Fitting a helical minibinder to a Bacteroides DUF6705 protein

A glutamate lies among small and hydrophobic side chains on the strands of our target, a DUF6705 domain-containing protein from Bacteroides, putting a charge in the middle of the binding site. Nothing here has been tested in a laboratory, so all structures and effects on binding are computed predictions.

The target sequence is: MKTTITTLLFSMLCVLFANSQQIVYRKAAHDLTPFTGTWVGTKDNITYEITFKKGIREVELNDINYTIELVFTSSVKWLKNGILIREFTTNAPKAILEGTVSDSNALLLASVAYYDEEKGYNGEGYFRINAQNLRKAKLYLNSISLGKNRGKMDLPTNMELTKVK

The starting minibinder, of 74 residues, is: NIKEIKKQINETFQRIFDLKMVIIYLEYFIKNNPEEYEELIAMLKVAKEELKKAKIKYLKLLIELEEEEEKAEQ

Folding the sequences together gives this model.
Amino acid sequence: MKTTITTLLFSMLCVLFANSQQIVYRKAAHDLTPFTGTWVGTKDNITYEITFKKGIREVELNDINYTIELVFTSSVKWLKNGILIREFTTNAPKAILEGTVSDSNALLLASVAYYDEEKGYNGEGYFRINAQNLRKAKLYLNSISLGKNRGKMDLPTNMELTKVK
Amino acid sequence: NIKEIKKQINETFQRIFDLKMVIIYLEYFIKNNPEEYEELIAMLKVAKEELKKAKIKYLKLLIELEEEEEKAEQ
Repeated sequence: MKTTITTLLFSMLCVLFANSQQIVYRKAAHDLTPFTGTWVGTKDNITYEITFKKGIREVELNDINYTIELVFTSSVKWLKNGILIREFTTNAPKAILEGTVSDSNALLLASVAYYDEEKGYNGEGYFRINAQNLRKAKLYLNSISLGKNRGKMDLPTNMELTKVK
Repeated sequence: NIKEIKKQINETFQRIFDLKMVIIYLEYFIKNNPEEYEELIAMLKVAKEELKKAKIKYLKLLIELEEEEEKAEQ
């Protein structure tokens, strides 16, 4: 009797877990393509060339693997008076900037992470494409570093950008 | 030790960002999948609790780094 009950409960649990164990949410709410490409902006005599590509990251939460579609900076160039003073490149999602599209606004990366491992700077913000001119966007960032790095970022707190490729 | 603390800071920051994105996805799916509402709400609560824990861990690691860097300067 106990063995039969255990077998029945196990069978019912297997059915329940088959529906909930590996929920894969791979699609962003909107197409990420509008964000991809190279965006150029200038602030305080520094020109920033920021290149976004599409990427995927898997996130485990309570035994469920979520697939997140995002954009990430494959390249960031810092130019001062036309001279390259810093460059970051990657082939895989690794911030300098990463974000995914807003549910409510297809032209908004509502959660953008700023992460500079070399300098130890962290920040968060958003990236918004202009609905009247899809080649224009604004970047907004706030520093979330503490201590000696408080308020420090190698990207401006806000900047207009123009898509060039 | 400082190198390991910095590594954990980076990993925890990445976890925070990933959880924020998962929450965005779950809120979207709740709106668009009313048949799964109870399951998705339960997962949203888990994600928010994990985010809270990750934020606390991040702050503790930043404090730990500051303390270890001060010791290394002596």

That glutamate is the target's Glu98. The binder lays its first helix across it, while its second helix reaches the target's Leu61 and Leu146. Each variant applies substitutions to the current lead, initially the starting design, and is compared with it.

What happens with F17P+L40Y, one substitution in each helix? The modelled interface deteriorates. The binder's Phe17 covers the target's Glu98, Gly99 and Ala113, whereas proline reaches only Ala113. Position 40 makes no lasting contact either way. Proline lacks the backbone NH that a helix needs, so distortion is a plausible cause.

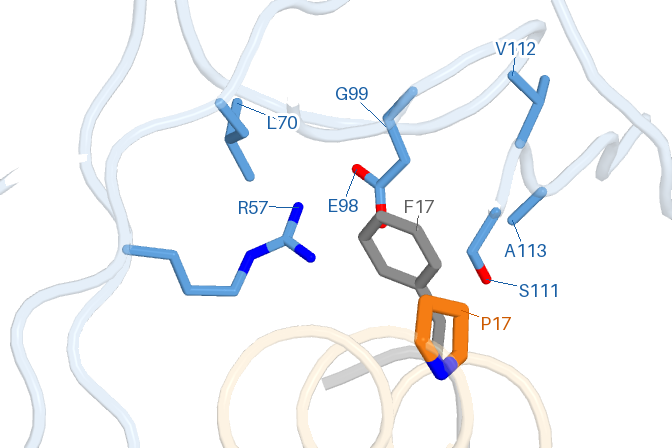
F17P near the target's Glu98, Gly99 and Ala113, with the old side chain gray, the new one orange and target residues blue. Here and below, any dashes link polar atoms that lie close in one sampled model; the text counts only contacts that most of the models share.

How does F17L+Y28W fare, with both changes in the first helix? The predicted loss is large, and the binder can no longer be placed reliably. Leucine replaces the flat ring over the target's Gly99, and tryptophan enlarges a side chain that lay against the target's Ala29 and Asp103. Either could be responsible.

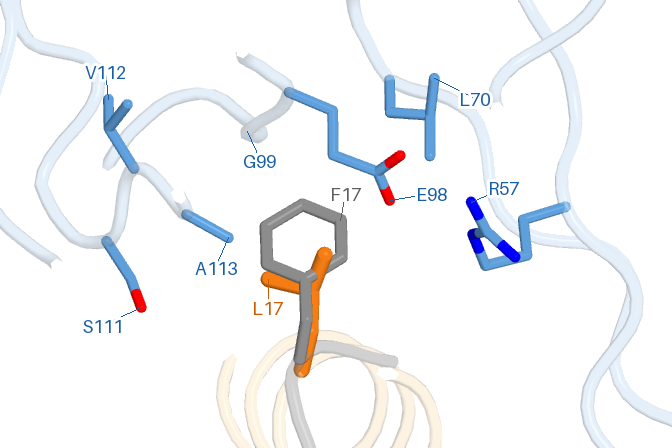
F17L beside the target's Glu98, Gly99 and Ala113.

What if the same leucine comes in Q14N+F17L? This is predicted to be strongly deleterious, again without a dependable binding geometry. The binder's Gln14 hydrogen-bonds to the target's Glu98, and the shorter asparagine may not reach. Suspicion falls on the shared leucine, although it is never tested alone.

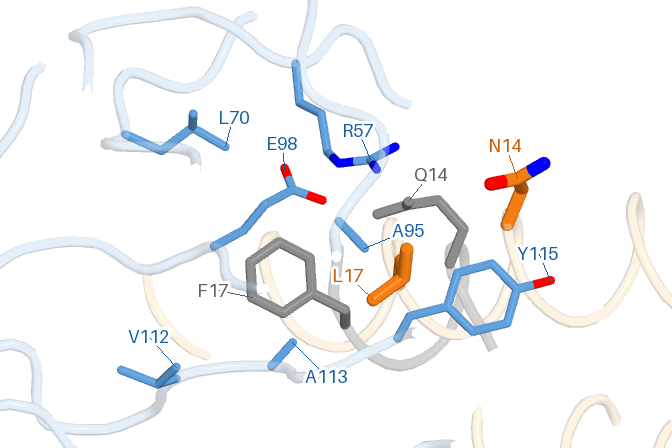
Q14N+F17L with the target's Glu98, Ala113 and Tyr115.

And Q14P+F17Y+E50R, which involves both helices? The modelled interface deteriorates sharply, leaving the binder's position uncertain. Proline removes the amide that bonded to the target's Glu98 and probably strains the helix. With a charge also reversed beside the target's Leu61, the tyrosine cannot be judged separately.

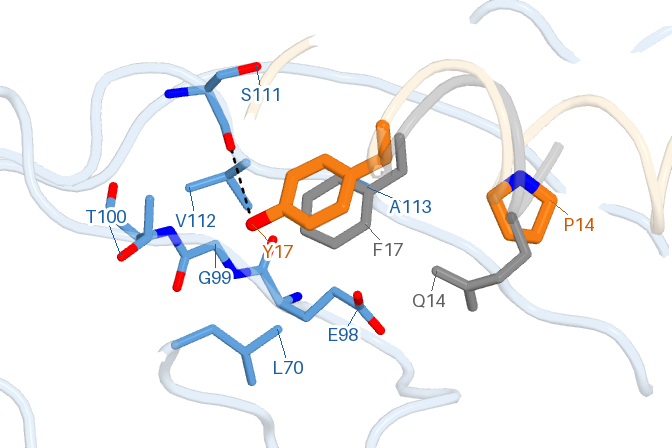
Q14P and F17Y near the target's Glu98, Gly99 and Ala113.

What do two smaller side chains, F17S+Y28V, do? They are predicted to be neutral. The binder's Ser17 trades the ring's contacts for a hydrogen bond to the target's Glu98, and Val28 still meets the target's Ala29 and Asp103. A ring is thus dispensable at position 17, perhaps when a polar bond compensates.

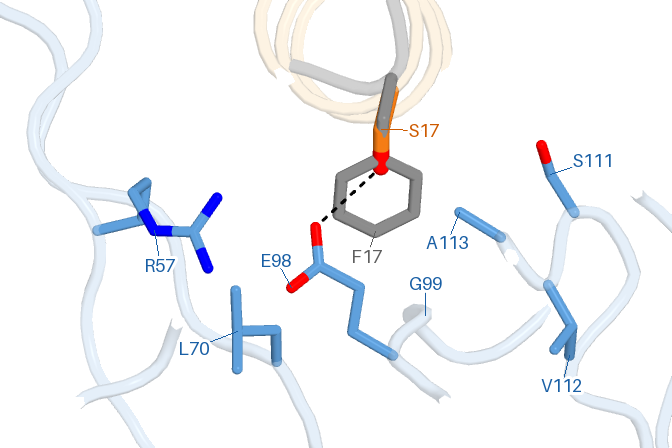
F17S beside the target's Glu98, Gly99 and Ala113.

Where does F13Y+R15M, in the first helix, take the design? It brings a large predicted loss, with no trustworthy placement. The binder's Phe13 nestles among the target's Ala113, Tyr115, Asn122 and Ile144, where an added hydroxyl may not fit. Methionine also cannot reproduce the hydrogen bond from the binder's Arg15 to the backbone of the target's Glu60.

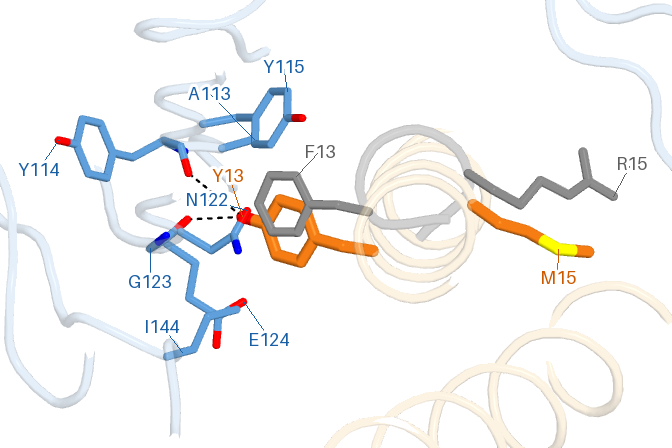
F13Y and R15M, with the target's Ala113, Tyr115, Asn122 and Ile144.

How about exchanging a methionine in each helix, M21L+M43I? The predicted effect is negative. The binder's Leu21 keeps the target's Ile68 and Thr100 but misses Leu70. Ile43 only grazes the target's Leu61 and Tyr66, where methionine lay against both, plus Asn62 and Ile64. These branched side chains seem to lack the reach of the originals.

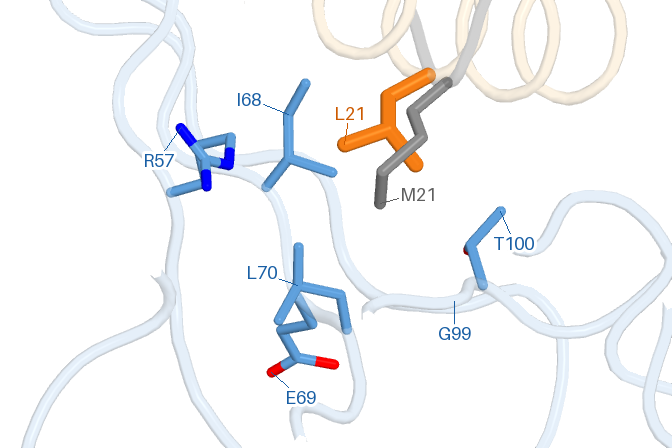
M21L near the target's Ile68, Leu70 and Thr100.

What follows from I24T+F29E+Y58V, spread over both helices? The modelled interface is about as good as before. The binder's Ile24 and Phe29 had only brushed the target, and Tyr58 had hydrogen-bonded to the target's Asn122. None of the replacements holds a contact, but new ones elsewhere, including the binder's Leu19 against the target's Leu61, may offset that.

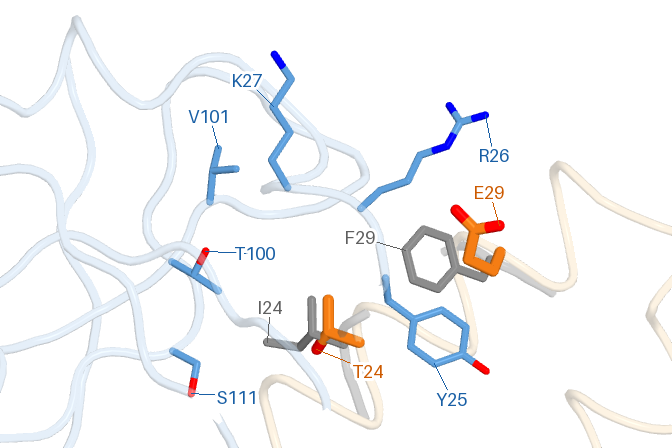
I24T and F29E with the target's Lys27, Thr100, Val101 and Ser111.

What is the effect of F13W+K20T in the first helix? It is predicted to be strongly negative, and no convincing complex emerges. Tryptophan may be too bulky for the space by the target's Tyr115 and Ile144. Threonine also gives up the salt bridge from the binder's Lys20 to the target's Glu124.

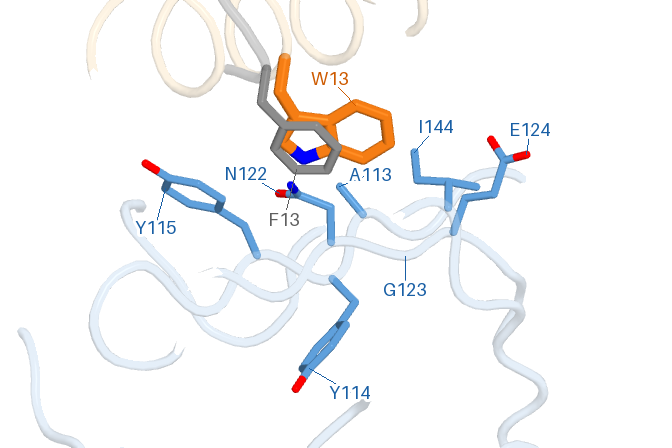
F13W among the target's Tyr115, Asn122, Glu124 and Ile144.

How does the design respond to R15H+E66R? A large predicted loss follows, with the binder's placement unresolved. Histidine is shorter than arginine and may miss the backbone of the target's Glu60. The binder's Glu66 only skimmed the target's Gly147, which makes position 15 the likelier cause, though the charge reversal could matter too.

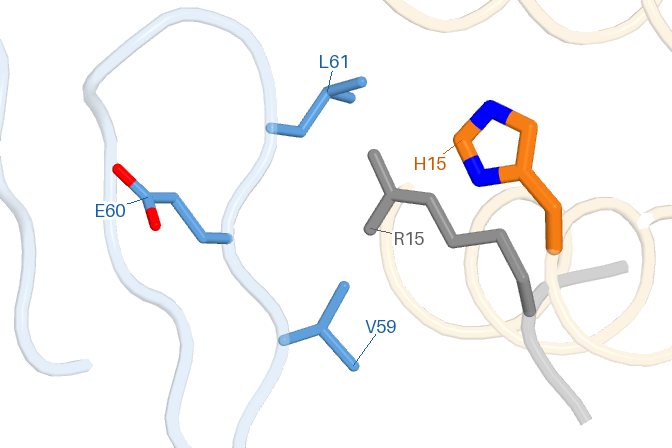
R15H beside the target's Val59, Glu60 and Leu61.

What about F13Y+V46W, which enlarges a residue in each helix? The pair is predicted to be severely deleterious, and the binder has no dependable fit. Tryptophan may crowd the target's Leu61, which the binder's Val46 contacted. Still, every enlargement of Phe13 has accompanied a heavy loss, suggesting limited room there.

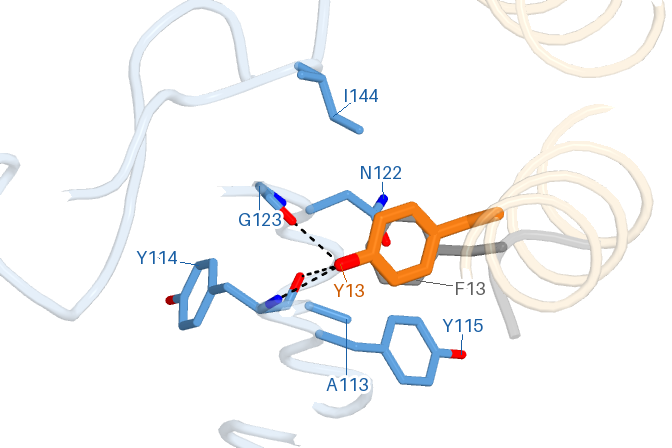
F13Y with the target's Ala113, Tyr115, Asn122 and Ile144.

How do the first-helix substitutions F13H+Y25W+F29M turn out? Their predicted effect is neutral. The binder's His13 stays against the target's Tyr115 and Ile144 and hydrogen-bonds to Asn122 and Glu124, so a compact polar ring can fit. The binder's Trp25 loses tyrosine's contacts with the target's Lys27, Ala28, Ile68 and Glu69, and Met29 makes no lasting contact.

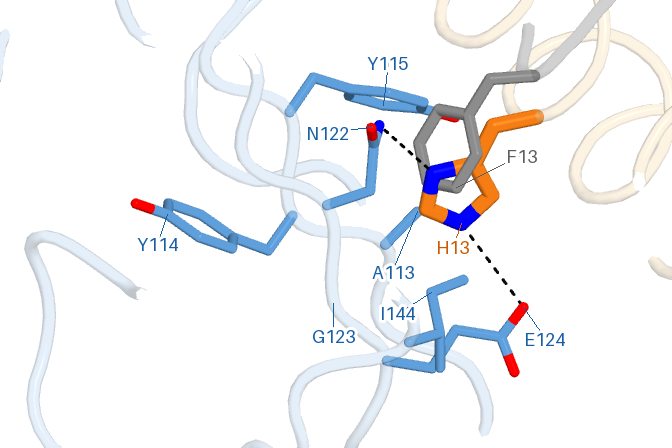
F13H among the target's Tyr115, Asn122, Glu124 and Ile144.

What comes of M21Y+I63K, one change per helix? The modelled interface improves greatly, and this variant becomes the current lead. The binder's Tyr21 keeps methionine's contacts with the target's Ile68, Leu70 and Thr100, extends over Gly99 and hydrogen-bonds to Glu98. Glycine has no side chain, leaving room for a ring. Since position 63 stays clear of the target, tyrosine is the likelier source of the gain, though it is not isolated.

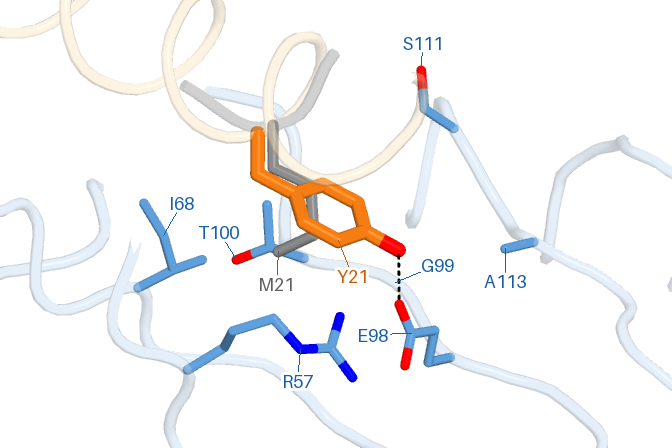
M21Y with the target's Ile68, Glu98, Gly99 and Thr100.

How does K20I+Y21F+M43Q compare with this new lead? There is neither a clear predicted gain nor a loss. The binder's Phe21 keeps most of the packing but loses the bond to the target's Glu98, and Ile20 forfeits the salt bridge to the target's Glu124. The binder's Gln43 gains a hydrogen bond to the target's Tyr66. Unless such gains mask a cost, the ring at position 21 matters more than its hydroxyl.

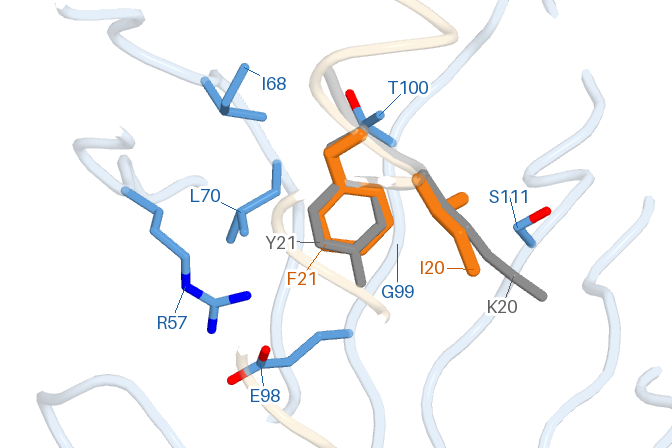
K20I+Y21F near the target's Ile68, Leu70, Gly99 and Ser111.

What if three aromatic residues change together, in F13M+F17R+Y28H? The variant is predicted to be neutral. The binder's Met13 retains only the target's Tyr115, but Arg17 forms a salt bridge with the target's Glu98, and His28 hydrogen-bonds to the target's Asp103. Like serine earlier, arginine may make up for the missing ring by engaging the glutamate.

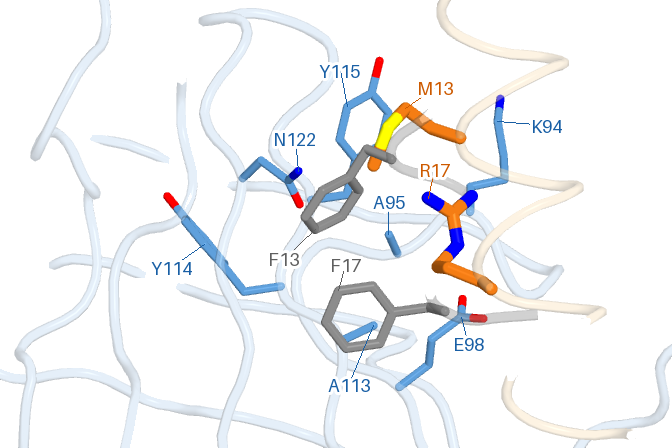
F13M and F17R with the target's Glu98, Ala113 and Tyr115.

And what of exchanging rings for other rings, Y21W+Y28F? The modelled interface holds level. The binder's Trp21 covers the same patch, adds the target's Ala113, and hydrogen-bonds to the backbone of Ser111 instead of to Glu98. The binder's Phe28 keeps tyrosine's contacts. Position 21 appears to accept any of the large aromatics.

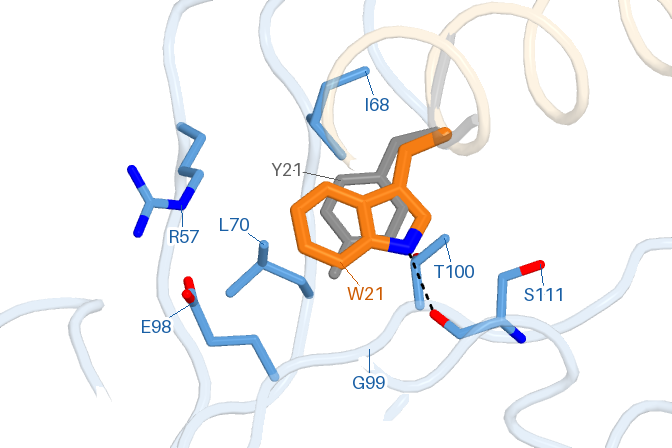
Y21W beside the target's Ile68, Leu70, Glu98 and Ser111.

What does I24F+Y25Q+L62Q do across the two helices? It is predicted to be beneficial and becomes the current lead. The binder's Phe24 spreads from the target's Thr100 onto Val101, Ser102 and Ser111. Gln25 gives up broad ring contacts but bonds to the backbone of the target's Tyr25 and Thr67. Gln62 stays against the target's Leu146 and adds backbone bonds to Ser145 and Gly147. Glutamine's amide suits exposed backbone because it both donates and accepts hydrogen bonds, but any of the substitutions could contribute.

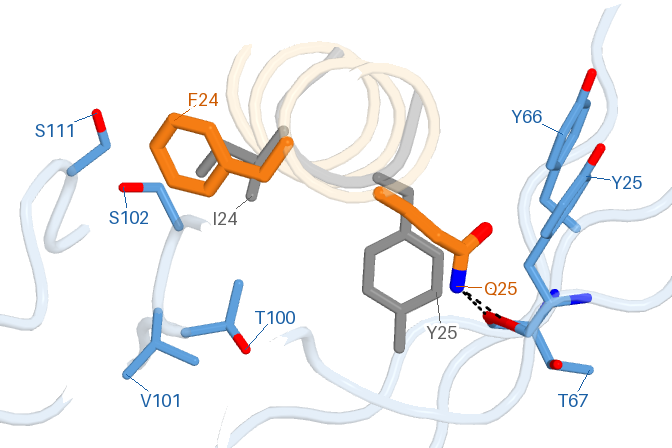
I24F and Y25Q with the target's Tyr25, Thr67, Thr100 and Ser111.

What happens when two acidic residues go, in D18Y+E66A? The predicted effect is positive, making this the current lead. The binder's Asp18 had a salt bridge to the target's Arg57 but sat near the like charge of Glu98. Tyr18 hydrogen-bonds to both and lies against the target's Val59, Ile68 and Leu70, plausibly relieving repulsion while covering hydrophobic surface. The binder's Ala66 drops contacts with the target's Gly147 and Lys148, and the whole binder shifts, so tyrosine cannot take sole credit.

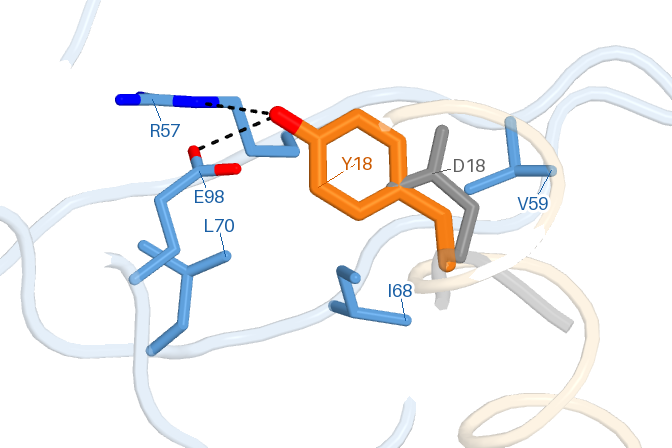
D18Y among the target's Arg57, Val59, Ile68, Leu70 and Glu98.

That variant is the best overall, carrying D18Y+M21Y+I24F+Y25Q+L62Q+I63K+E66A. Its interface is confidently modelled and represents a large predicted gain over the start.

The final sequence is: NIKEIKKQINETFQRIFYLKYVIFQLEYFIKNNPEEYEELIAMLKVAKEELKKAKIKYLKLQKELAEEEEKAEQ

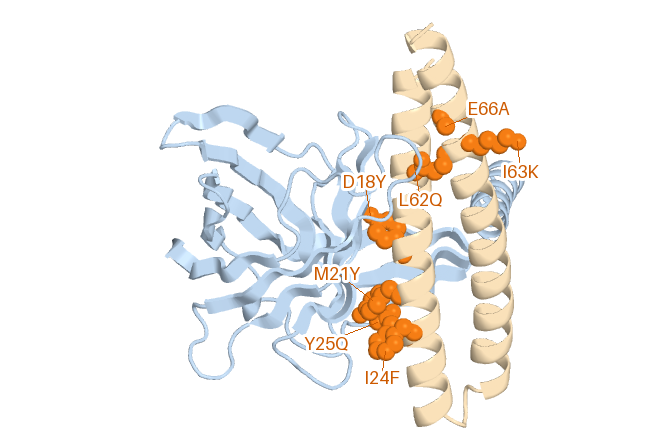
The final complex, with the target pale blue, the binder pale orange and the side chains that differ from the start as orange spheres.

The predictions favor a first helix that lays aromatic rings across the target's strands while offering hydrogen bonds to Glu98. Binder position 18 suits tyrosine, which links the target's Arg57 and Glu98 and covers Ile68 and Leu70. Position 21 favors a large aromatic beside the target's Ile68 and Thr100. Position 17 takes phenylalanine, or a serine or arginine that engages Glu98. Position 13 suits a side chain no larger than phenylalanine against the target's Tyr115, and Gln14 and Arg15 are worth keeping for their hydrogen bonds.

Toward the edges, the predictions favor binder Phe24, Gln25 and Gln62 as a group, although their contacts change as the binder shifts: Phe24 ends against the target's Asp103, Gln25 bonds to Lys27 and Tyr66, and Gln62 rests on Leu146. They argue against proline in the first helix, tyrosine or tryptophan at position 13, leucine at 17 or 21, and an acid facing the target's Glu98, with the caution that each of these was judged alongside other substitutions.